The target was a GIY-YIG nuclease family protein from the Bacteroidota/Chlorobiota group, possibly a single domain of it.

Target sequence: MFSVYILQSESTGTYYVGQTQDVHKRLLRHNAGGSPSTRAARPWTLKYHKEFTTRSEAVKAERYIKRQKSHQFIQKVIEEGLQIVRGSRHPDAIGT

Starting nanobody, numbered sequentially along the chain: EVQLVESGGGLVQAGGSLRLSCVASGIILSRSMTAWYRQPPGNERDWVATIYKTEIYYADSVKGRFTVSRDNAKNTLYLQMNSLEPEDTATYYCWDAFRGIWGQGTLVTVSS

Predicted structure:
């Protein structure tokens, strides 16, 4: 199983988006200081994750969320879940 | 309502020991990722240790001196602090990574 996940920094309020085979182990590593990109903004709260059967799906989901470059979009994913984008014609839509 | 309540802080001489407790309600600690943090007077919060299931990780500054444990029946997280140094003086907090909540903290003062 492969997952896309979203973290929020308690210190800065910023989001981090990633993909992994084990969300809880990855979160533990981020909060233990094992990843330079997230170390300075610790601690991180797990706000969302979604499982996929393939790595390709998880990578596409990660890329799709990142390409929006939108705090508001990430908040909507956290509240409503990541959806197959209805009405979107953009090639970055998940599962297309 | 989710709450974390720390206790067990106090005044101790250098070289001494204390055990802190964090009692949780509204979450099941055995199913969560929980950490100890500390905030020295006038400084930022520093990571101390994290527990998830049976995996426990420690900051280098406390390895070998501090031990984390969890009593699932009491839904309580512990921090056993040994060989305390004046630099360990801080307010100690427990924090839950899945809910993003902090306890109120418990003050530990280590005198030289």
């Amino acid at each position: 199983m492969f997952s896309v996940y979203i973290l929020q920094s308690e210190s800065t309020g910023t989001y981090y988006v990633g993909q992994t085979q084990d969300v809880h182990k990855r979160l533990l590593r981020h909060n233990a200081g094992g990843s330079p990109s997230t170390r300075a903004a610790r601690p991180w709260t797990l706000k969302y994750h979604k499982e996929f059967t393939t790595r390709s799906e998880a990578v596409k989901a990660e890329r799709y969320i990142k390409r929006q470059k939108s705090h508001q979009f990430i908040q909507k994913v956290i509240e409503e879940g990541l959806q197959i984008v209805r009405g979107s014609r953009h090639p970055d839509a998940i599962g297309t | 309502e989710v709450q974390l309540v720390e206790s067990g802080g106090g005044l101790v001489q250098a070289g001494g020991s204390l055990r802190l407790s964090c009692v949780a309600s509204g979450i099941i600690l055995s199913r969560s990722m929980t950490a100890w943090y500390r905030q020295p007077p006038g400084n930022e919060r520093d990571w101390v240790a994290t527990i998830y299931k049976t995996e426990i990780y420690y900051a280098d500054s406390v390895k070998g001196r501090f031990t984390v444990s969890r009593d699932n029946a009491k839904n309580t997280l512990y921090l056993q602090m040994n060989s305390l140094e004046p630099e360990d003086t801080a307010t100690y907090y427990c924090w839950d990574a899945f809910r993003g909540i902090w306890g109120q903290g418990t003050l530990v003062t280590v005198s030289s």

All structures and binding changes here were computed from predictions of each variant's interface, not measured.

Round 1 made E55F+Y57W in the starting nanobody, and the variant came out far behind in the prediction. The binder's Glu55 and Tyr57, both in CDR2, had rested against Leu28 on a target helix, and after the change the complex could not be modelled reliably. Two enlarged side chains may have crowded that one leucine, though the loss could not be assigned to either mutation.

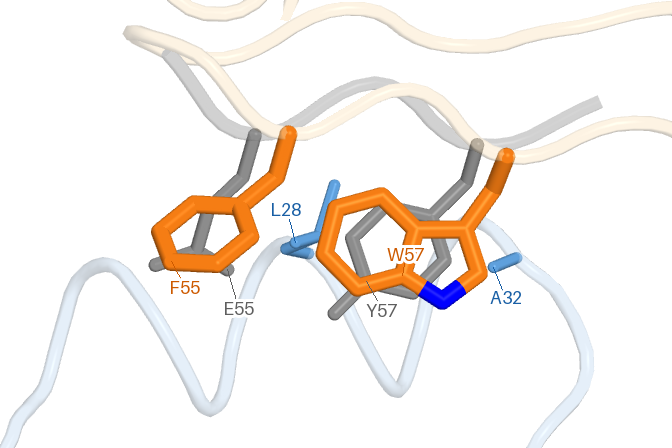
E55F+Y57W near the target's Leu28 and Ala32, with old side chains in gray, new ones in orange and target residues in blue. These views use one predicted model apiece and draw its polar contacts as dashes; the discussion ignores those that don't recur across predictions.

Round 2, F98S, fell far behind the starting design in the prediction. Phe98 in the binder's CDR3 had lain against His24 and Leu27 of the same target helix. With serine, no dependable binding arrangement emerged, probably because a small polar side chain could not cover the surface that the ring had buried.

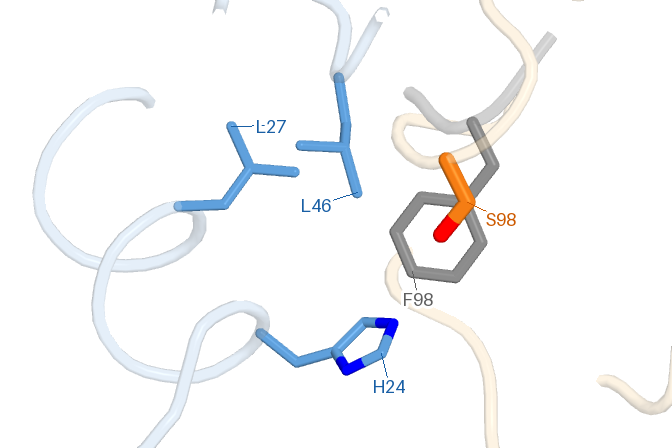
F98S with the target's His24, Leu27 and Leu46.

In round 3, M33L+Y52Q came out well behind in the prediction. The binder's Met33, in CDR1, had touched the target's His24, Leu27 and Leu28, while Tyr52 in CDR2 had both leaned on His24 and hydrogen-bonded to it. The variant's placement was uncertain. Two partners of the histidine had changed at once, so either mutation could have been responsible.

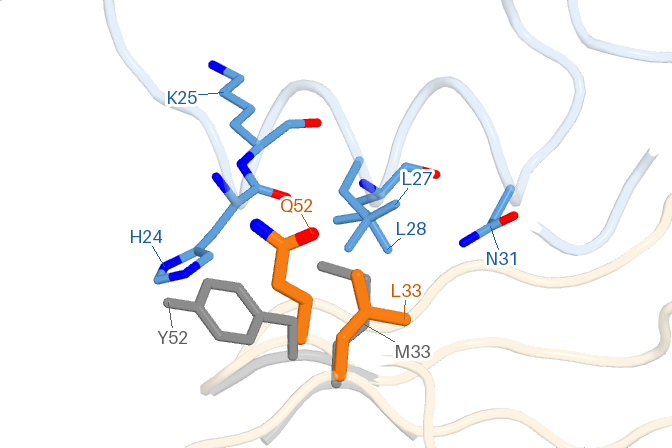
M33L+Y52Q laid onto the earlier design's pose, beside the target's His24, Lys25, Leu27, Leu28 and Asn31.

Round 4 tested Y52M alone, and the prediction put it behind the running best, still the starting design. Methionine kept hydrophobic bulk but had neither the flat ring nor the hydroxyl of tyrosine. No trustworthy model of the complex resulted, suggesting that the target's His24 needed more from this position than a nonpolar neighbour.

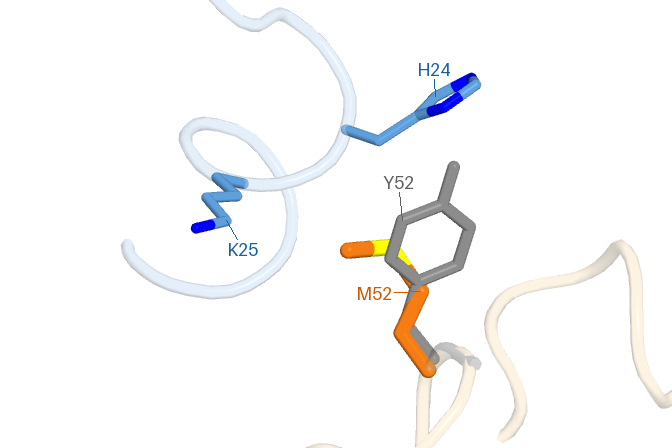
Y52M next to the target's His24 and Lys25.

Y57A+A97Y, in round 5, trailed by a wide margin in the prediction, and its position on the target was unresolved. One mutation removed the ring that had met the target's Leu28. The other put a large ring in CDR3, where the backbone of the binder's Ala97 had hydrogen-bonded to the backbone of Leu46 in a target strand. Lost packing, crowding at the strand, or both could have caused the drop.

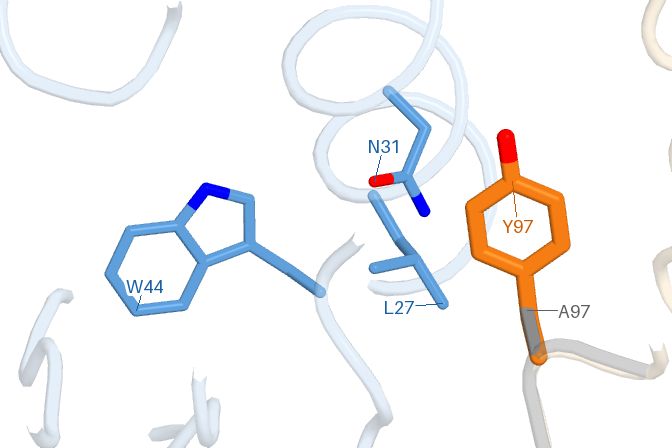
A97Y laid onto the earlier design's pose, with the target's Leu27, Asn31 and Trp44.

Round 6 introduced Y57V, which came out ahead in the prediction and became the running best. The binder's Val57 met the target's Leu28 just as the tyrosine had, so that contact did not require an aromatic ring. A compact aliphatic side chain may have fitted the leucine more neatly, although the unchanged partner left the reason open.

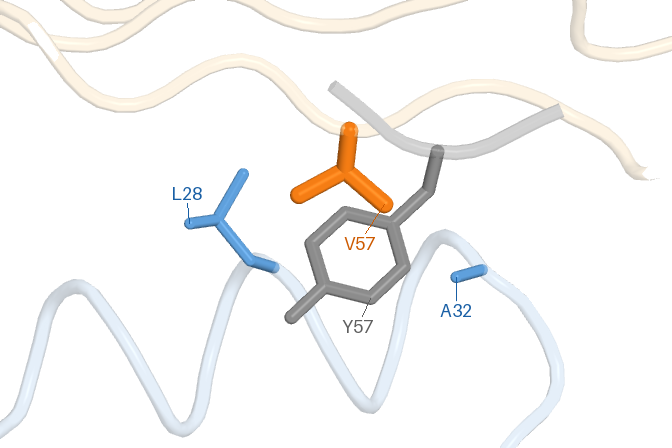
Y57V beside the target's Leu28 and Ala32.

Round 7 added F98L, and this variant moved ahead of the running best in the prediction. In the Val57 design, the binder's Phe98 had sat against the target's His24 and Leu46, and Leu98 kept both partners. Set beside the serine result, this suggested that the site needed a sizeable hydrophobic group, with leucine perhaps the better shape between helix and strand. F98L was carried forward with Y57V.

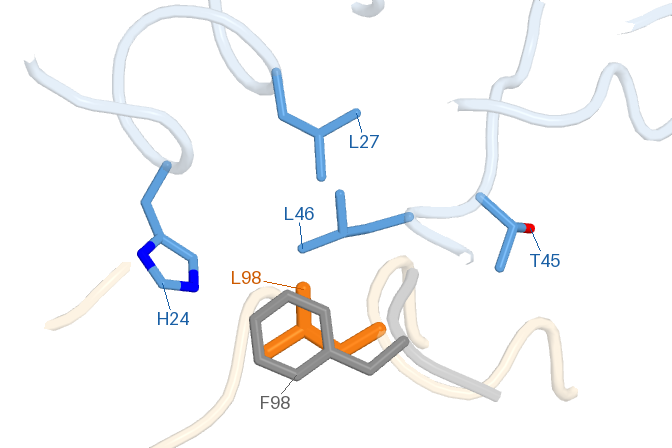
F98L among the target's His24, Leu27, Thr45 and Leu46.

With A97G in round 8, the design dropped far behind in the prediction. The binder's Gly97 still made the backbone hydrogen bond to the target's Leu46, so the contacts did not explain the loss. Alanine's methyl group may have filled a small space or restrained a loop that glycine left too flexible.

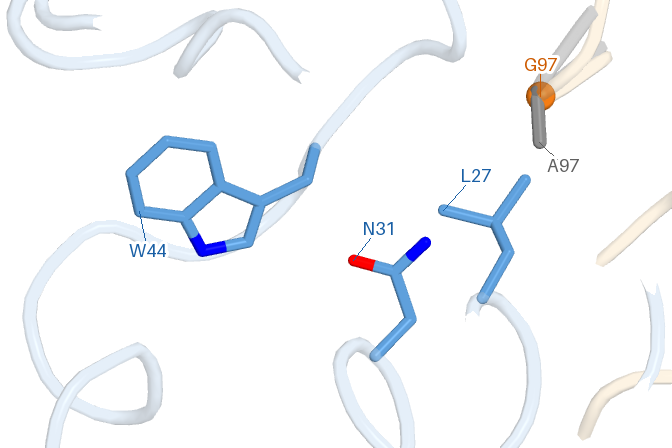
A97G near the target's Leu27, Asn31 and Trp44.

Round 9 combined T34I+K53E, and the pair came out ahead in the prediction. Neither binder position, 34 in CDR1 or 53 in CDR2, touched the target consistently before or after, and elsewhere the binder's Trp95 lost its contact with the target's Asn31. The contacts therefore offered no explanation. Isoleucine might have steadied the fold next to Met33, or the charge reversal might have suited the basic residues on the target helix, but the two mutations were not separated. Both joined the running best.

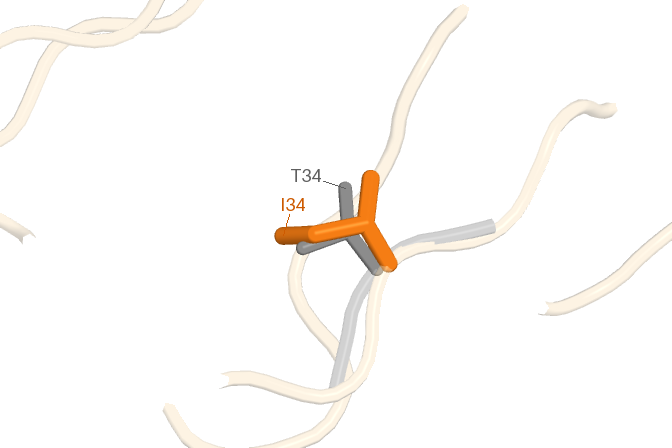
T34I, with no target residue close enough to be drawn.

The prediction placed round 10, W95F, far behind. Trp95 in the binder's CDR3 had spanned the target's loop residues Glu10 and Pro43 and strand residues Trp44 and Thr45. Phenylalanine kept the loop contacts but lost the strand, and a new contact between the binder's Val57 and the target's Ala32 did not compensate. The breadth of the two-ring indole seemed necessary to cover the whole patch.

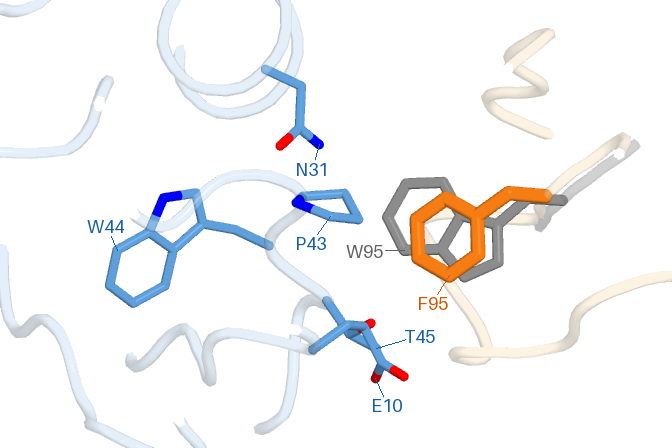
W95F with the target's Glu10, Asn31, Pro43, Trp44 and Thr45.

Round 11 tried M33S, which finished far behind the running best in the prediction. The binder's methionine had reached across the target's His24, Leu27 and Leu28, whereas the serine variant could not be placed with any certainty. A short polar side chain probably left this largely hydrophobic face of the helix uncovered.

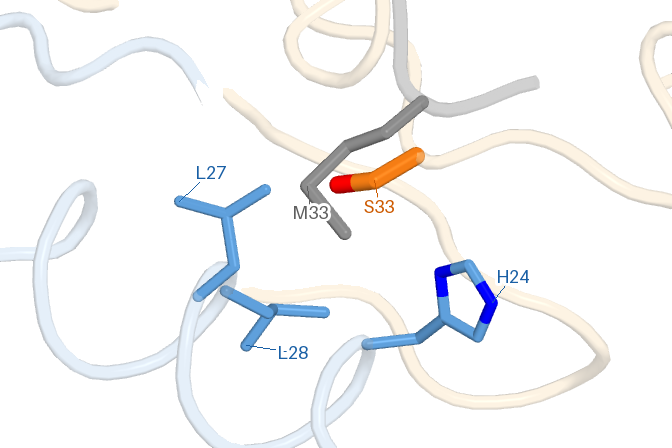
M33S facing the target's His24, Leu27 and Leu28.

Round 12 made A97G again, now alongside Ile34 and Glu53, and it came out far behind in the prediction. This time the backbone hydrogen bond to the target's Leu46 disappeared, and Gly97 only grazed Leu27, Trp44, Thr45 and Leu46. The binder's Leu98 also lost Leu46, while Trp95 regained the target's Asn31. A large loss in both backgrounds, with or without the hydrogen bond, supported the idea that alanine helped keep CDR3 seated.

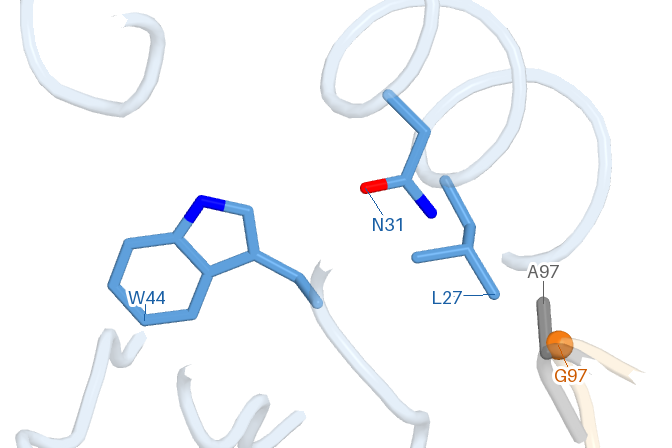
A97G beside the target's Leu27, Asn31 and Trp44.

In round 13, Y52N left the design a long way behind in the prediction. The binder's Tyr52 had packed against the target's His24 and hydrogen-bonded to it, but asparagine merely brushed His24, Lys25 and Leu28. Since neither nonpolar methionine nor short, polar asparagine had matched tyrosine, the site appeared to favor its combination of reach, ring surface and hydrogen bonding.

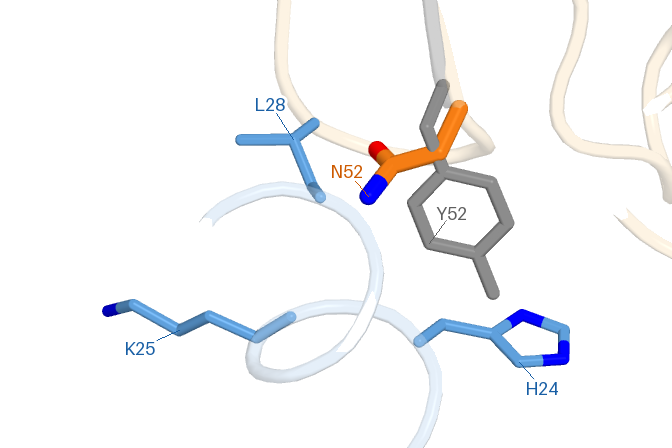
Y52N near the target's His24, Lys25 and Leu28.

G100R, the mutation of round 14, came out far behind in the prediction. Gly100 in the binder's CDR3 had made only glancing contact with the target's Glu10 and Thr45. Although arginine could in principle pair with that glutamate, the variant yielded no reliable complex. There may have been no room for a long side chain, or the loop may have needed a backbone shape that glycine adopts most easily.

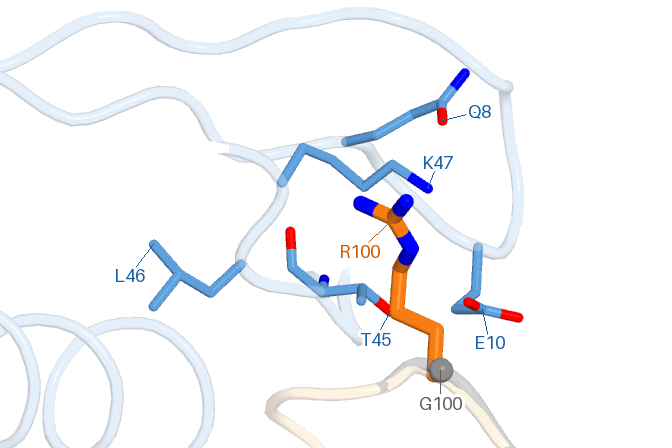
G100R laid onto the earlier design's pose, with the target's Gln8, Glu10, Thr45, Leu46 and Lys47.

Round 15 made R99T, which ran about level with the running best in the prediction and was not kept. Arginine and threonine at this CDR3 position of the binder both just skimmed the target's Thr45. Neither the length nor the charge of the arginine seemed to contribute much.

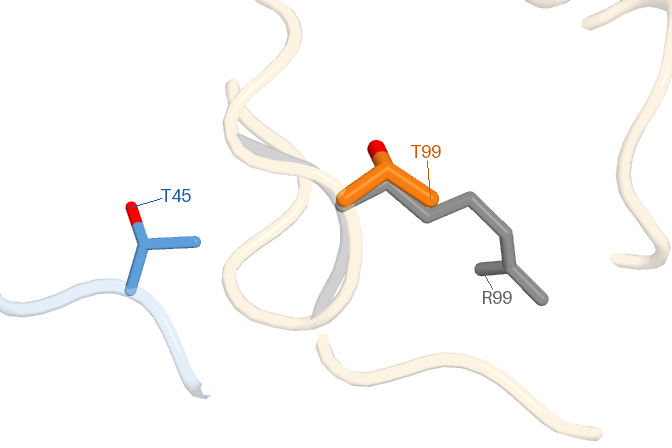
R99T next to the target's Thr45.

Round 16, L98I, fell behind in the prediction. The binder's Leu98 had sat firmly against the target's His24 and Leu46, while isoleucine made only faint contact with those two, Leu27 and Thr45. The side chains are the same size, so shape was the likely cause. Isoleucine branches nearer the backbone and may not have filled the space that leucine and phenylalanine reached.

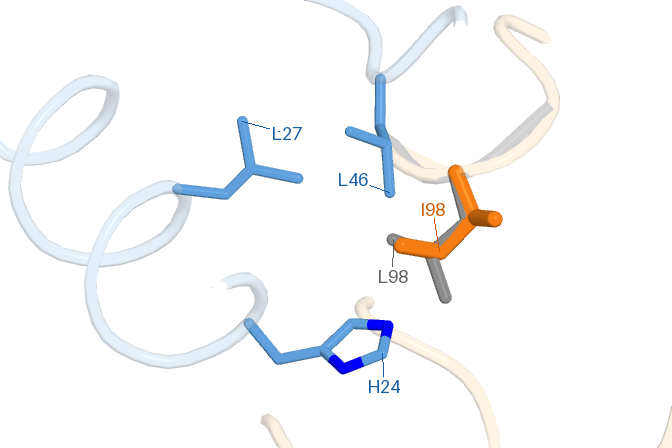
L98I with the target's His24, Leu27 and Leu46.

For G100Y in round 17, the prediction put the variant well behind. The light contact of the binder's glycine with the target's Glu10 and Thr45 gave way to an uncertain arrangement of the two proteins. An aromatic side chain had now fared as poorly as a charged one, which pointed to bulk or backbone geometry as the problem.

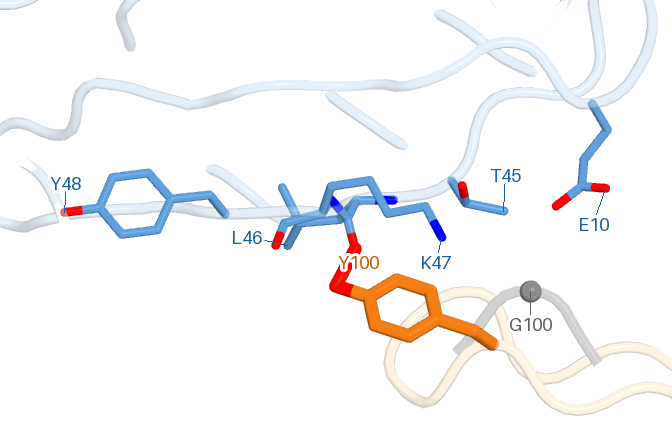
G100Y laid onto the earlier design's pose, near the target's Glu10, Thr45, Leu46, Lys47 and Tyr48.

Round 18 paired M33I+V57L and came out behind in the prediction. The binder's Ile33 kept the target's His24 and Leu27 but lost Leu28, which Leu57 still touched as valine had. The binder's Tyr52 picked up contacts with the target's Lys25 and Leu28 without offsetting the loss. Isoleucine's shorter reach was a plausible cause, but a cost from the larger residue at 57 could not be excluded.

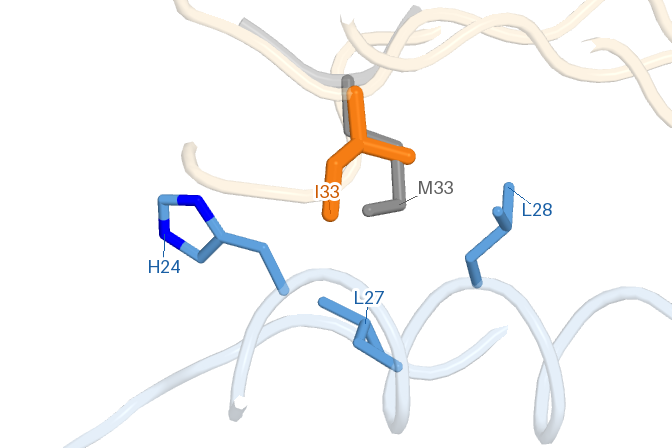
M33I against the target's His24, Leu27 and Leu28.

The best design overall was the one from round 9, carrying T34I+K53E+Y57V+F98L. It came out far ahead of the start in the prediction, with a confidently modelled interface.

Final nanobody: EVQLVESGGGLVQAGGSLRLSCVASGIILSRSMIAWYRQPPGNERDWVATIYETEIVYADSVKGRFTVSRDNAKNTLYLQMNSLEPEDTATYYCWDALRGIWGQGTLVTVSS

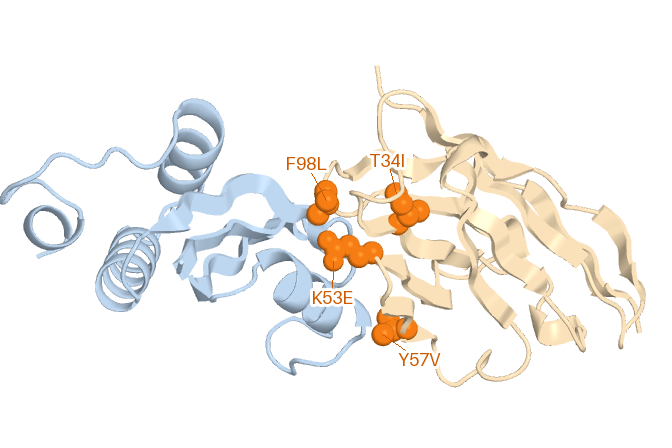
The whole final complex, with the target in pale blue, the binder in pale orange and the side chains that differ from the start as orange spheres.

The predictions favored a binder that covered two patches of this target. On the helix bearing His24, Leu27 and Leu28, they favored a long hydrophobic methionine at binder position 33, a hydrogen-bonding tyrosine at 52 and a compact valine at 57. Leucine at 98 bridged from that helix to the target's Leu46. On the strand and nearby loops, they favored a broad tryptophan at binder position 95, alanine at 97 with its backbone bonded to Leu46, and glycine at 100.

Around these, the binder's Thr50 and Glu55 met the target's Leu28. In the binder's framework, Trp47 met the target's Ala32, Tyr37 and Trp102 met Pro43, and Trp102 also hydrogen-bonded to Glu10, though none of these supporting positions was tested alone. Ile34 and Glu53 were favored as a pair without steady target contact, and position 99 tolerated threonine.

The changes to avoid, by these predictions, were serine at binder position 33 or 98, isoleucine at 98, methionine or asparagine at 52, a smaller ring at 95, glycine at 97 and bulky side chains at 100.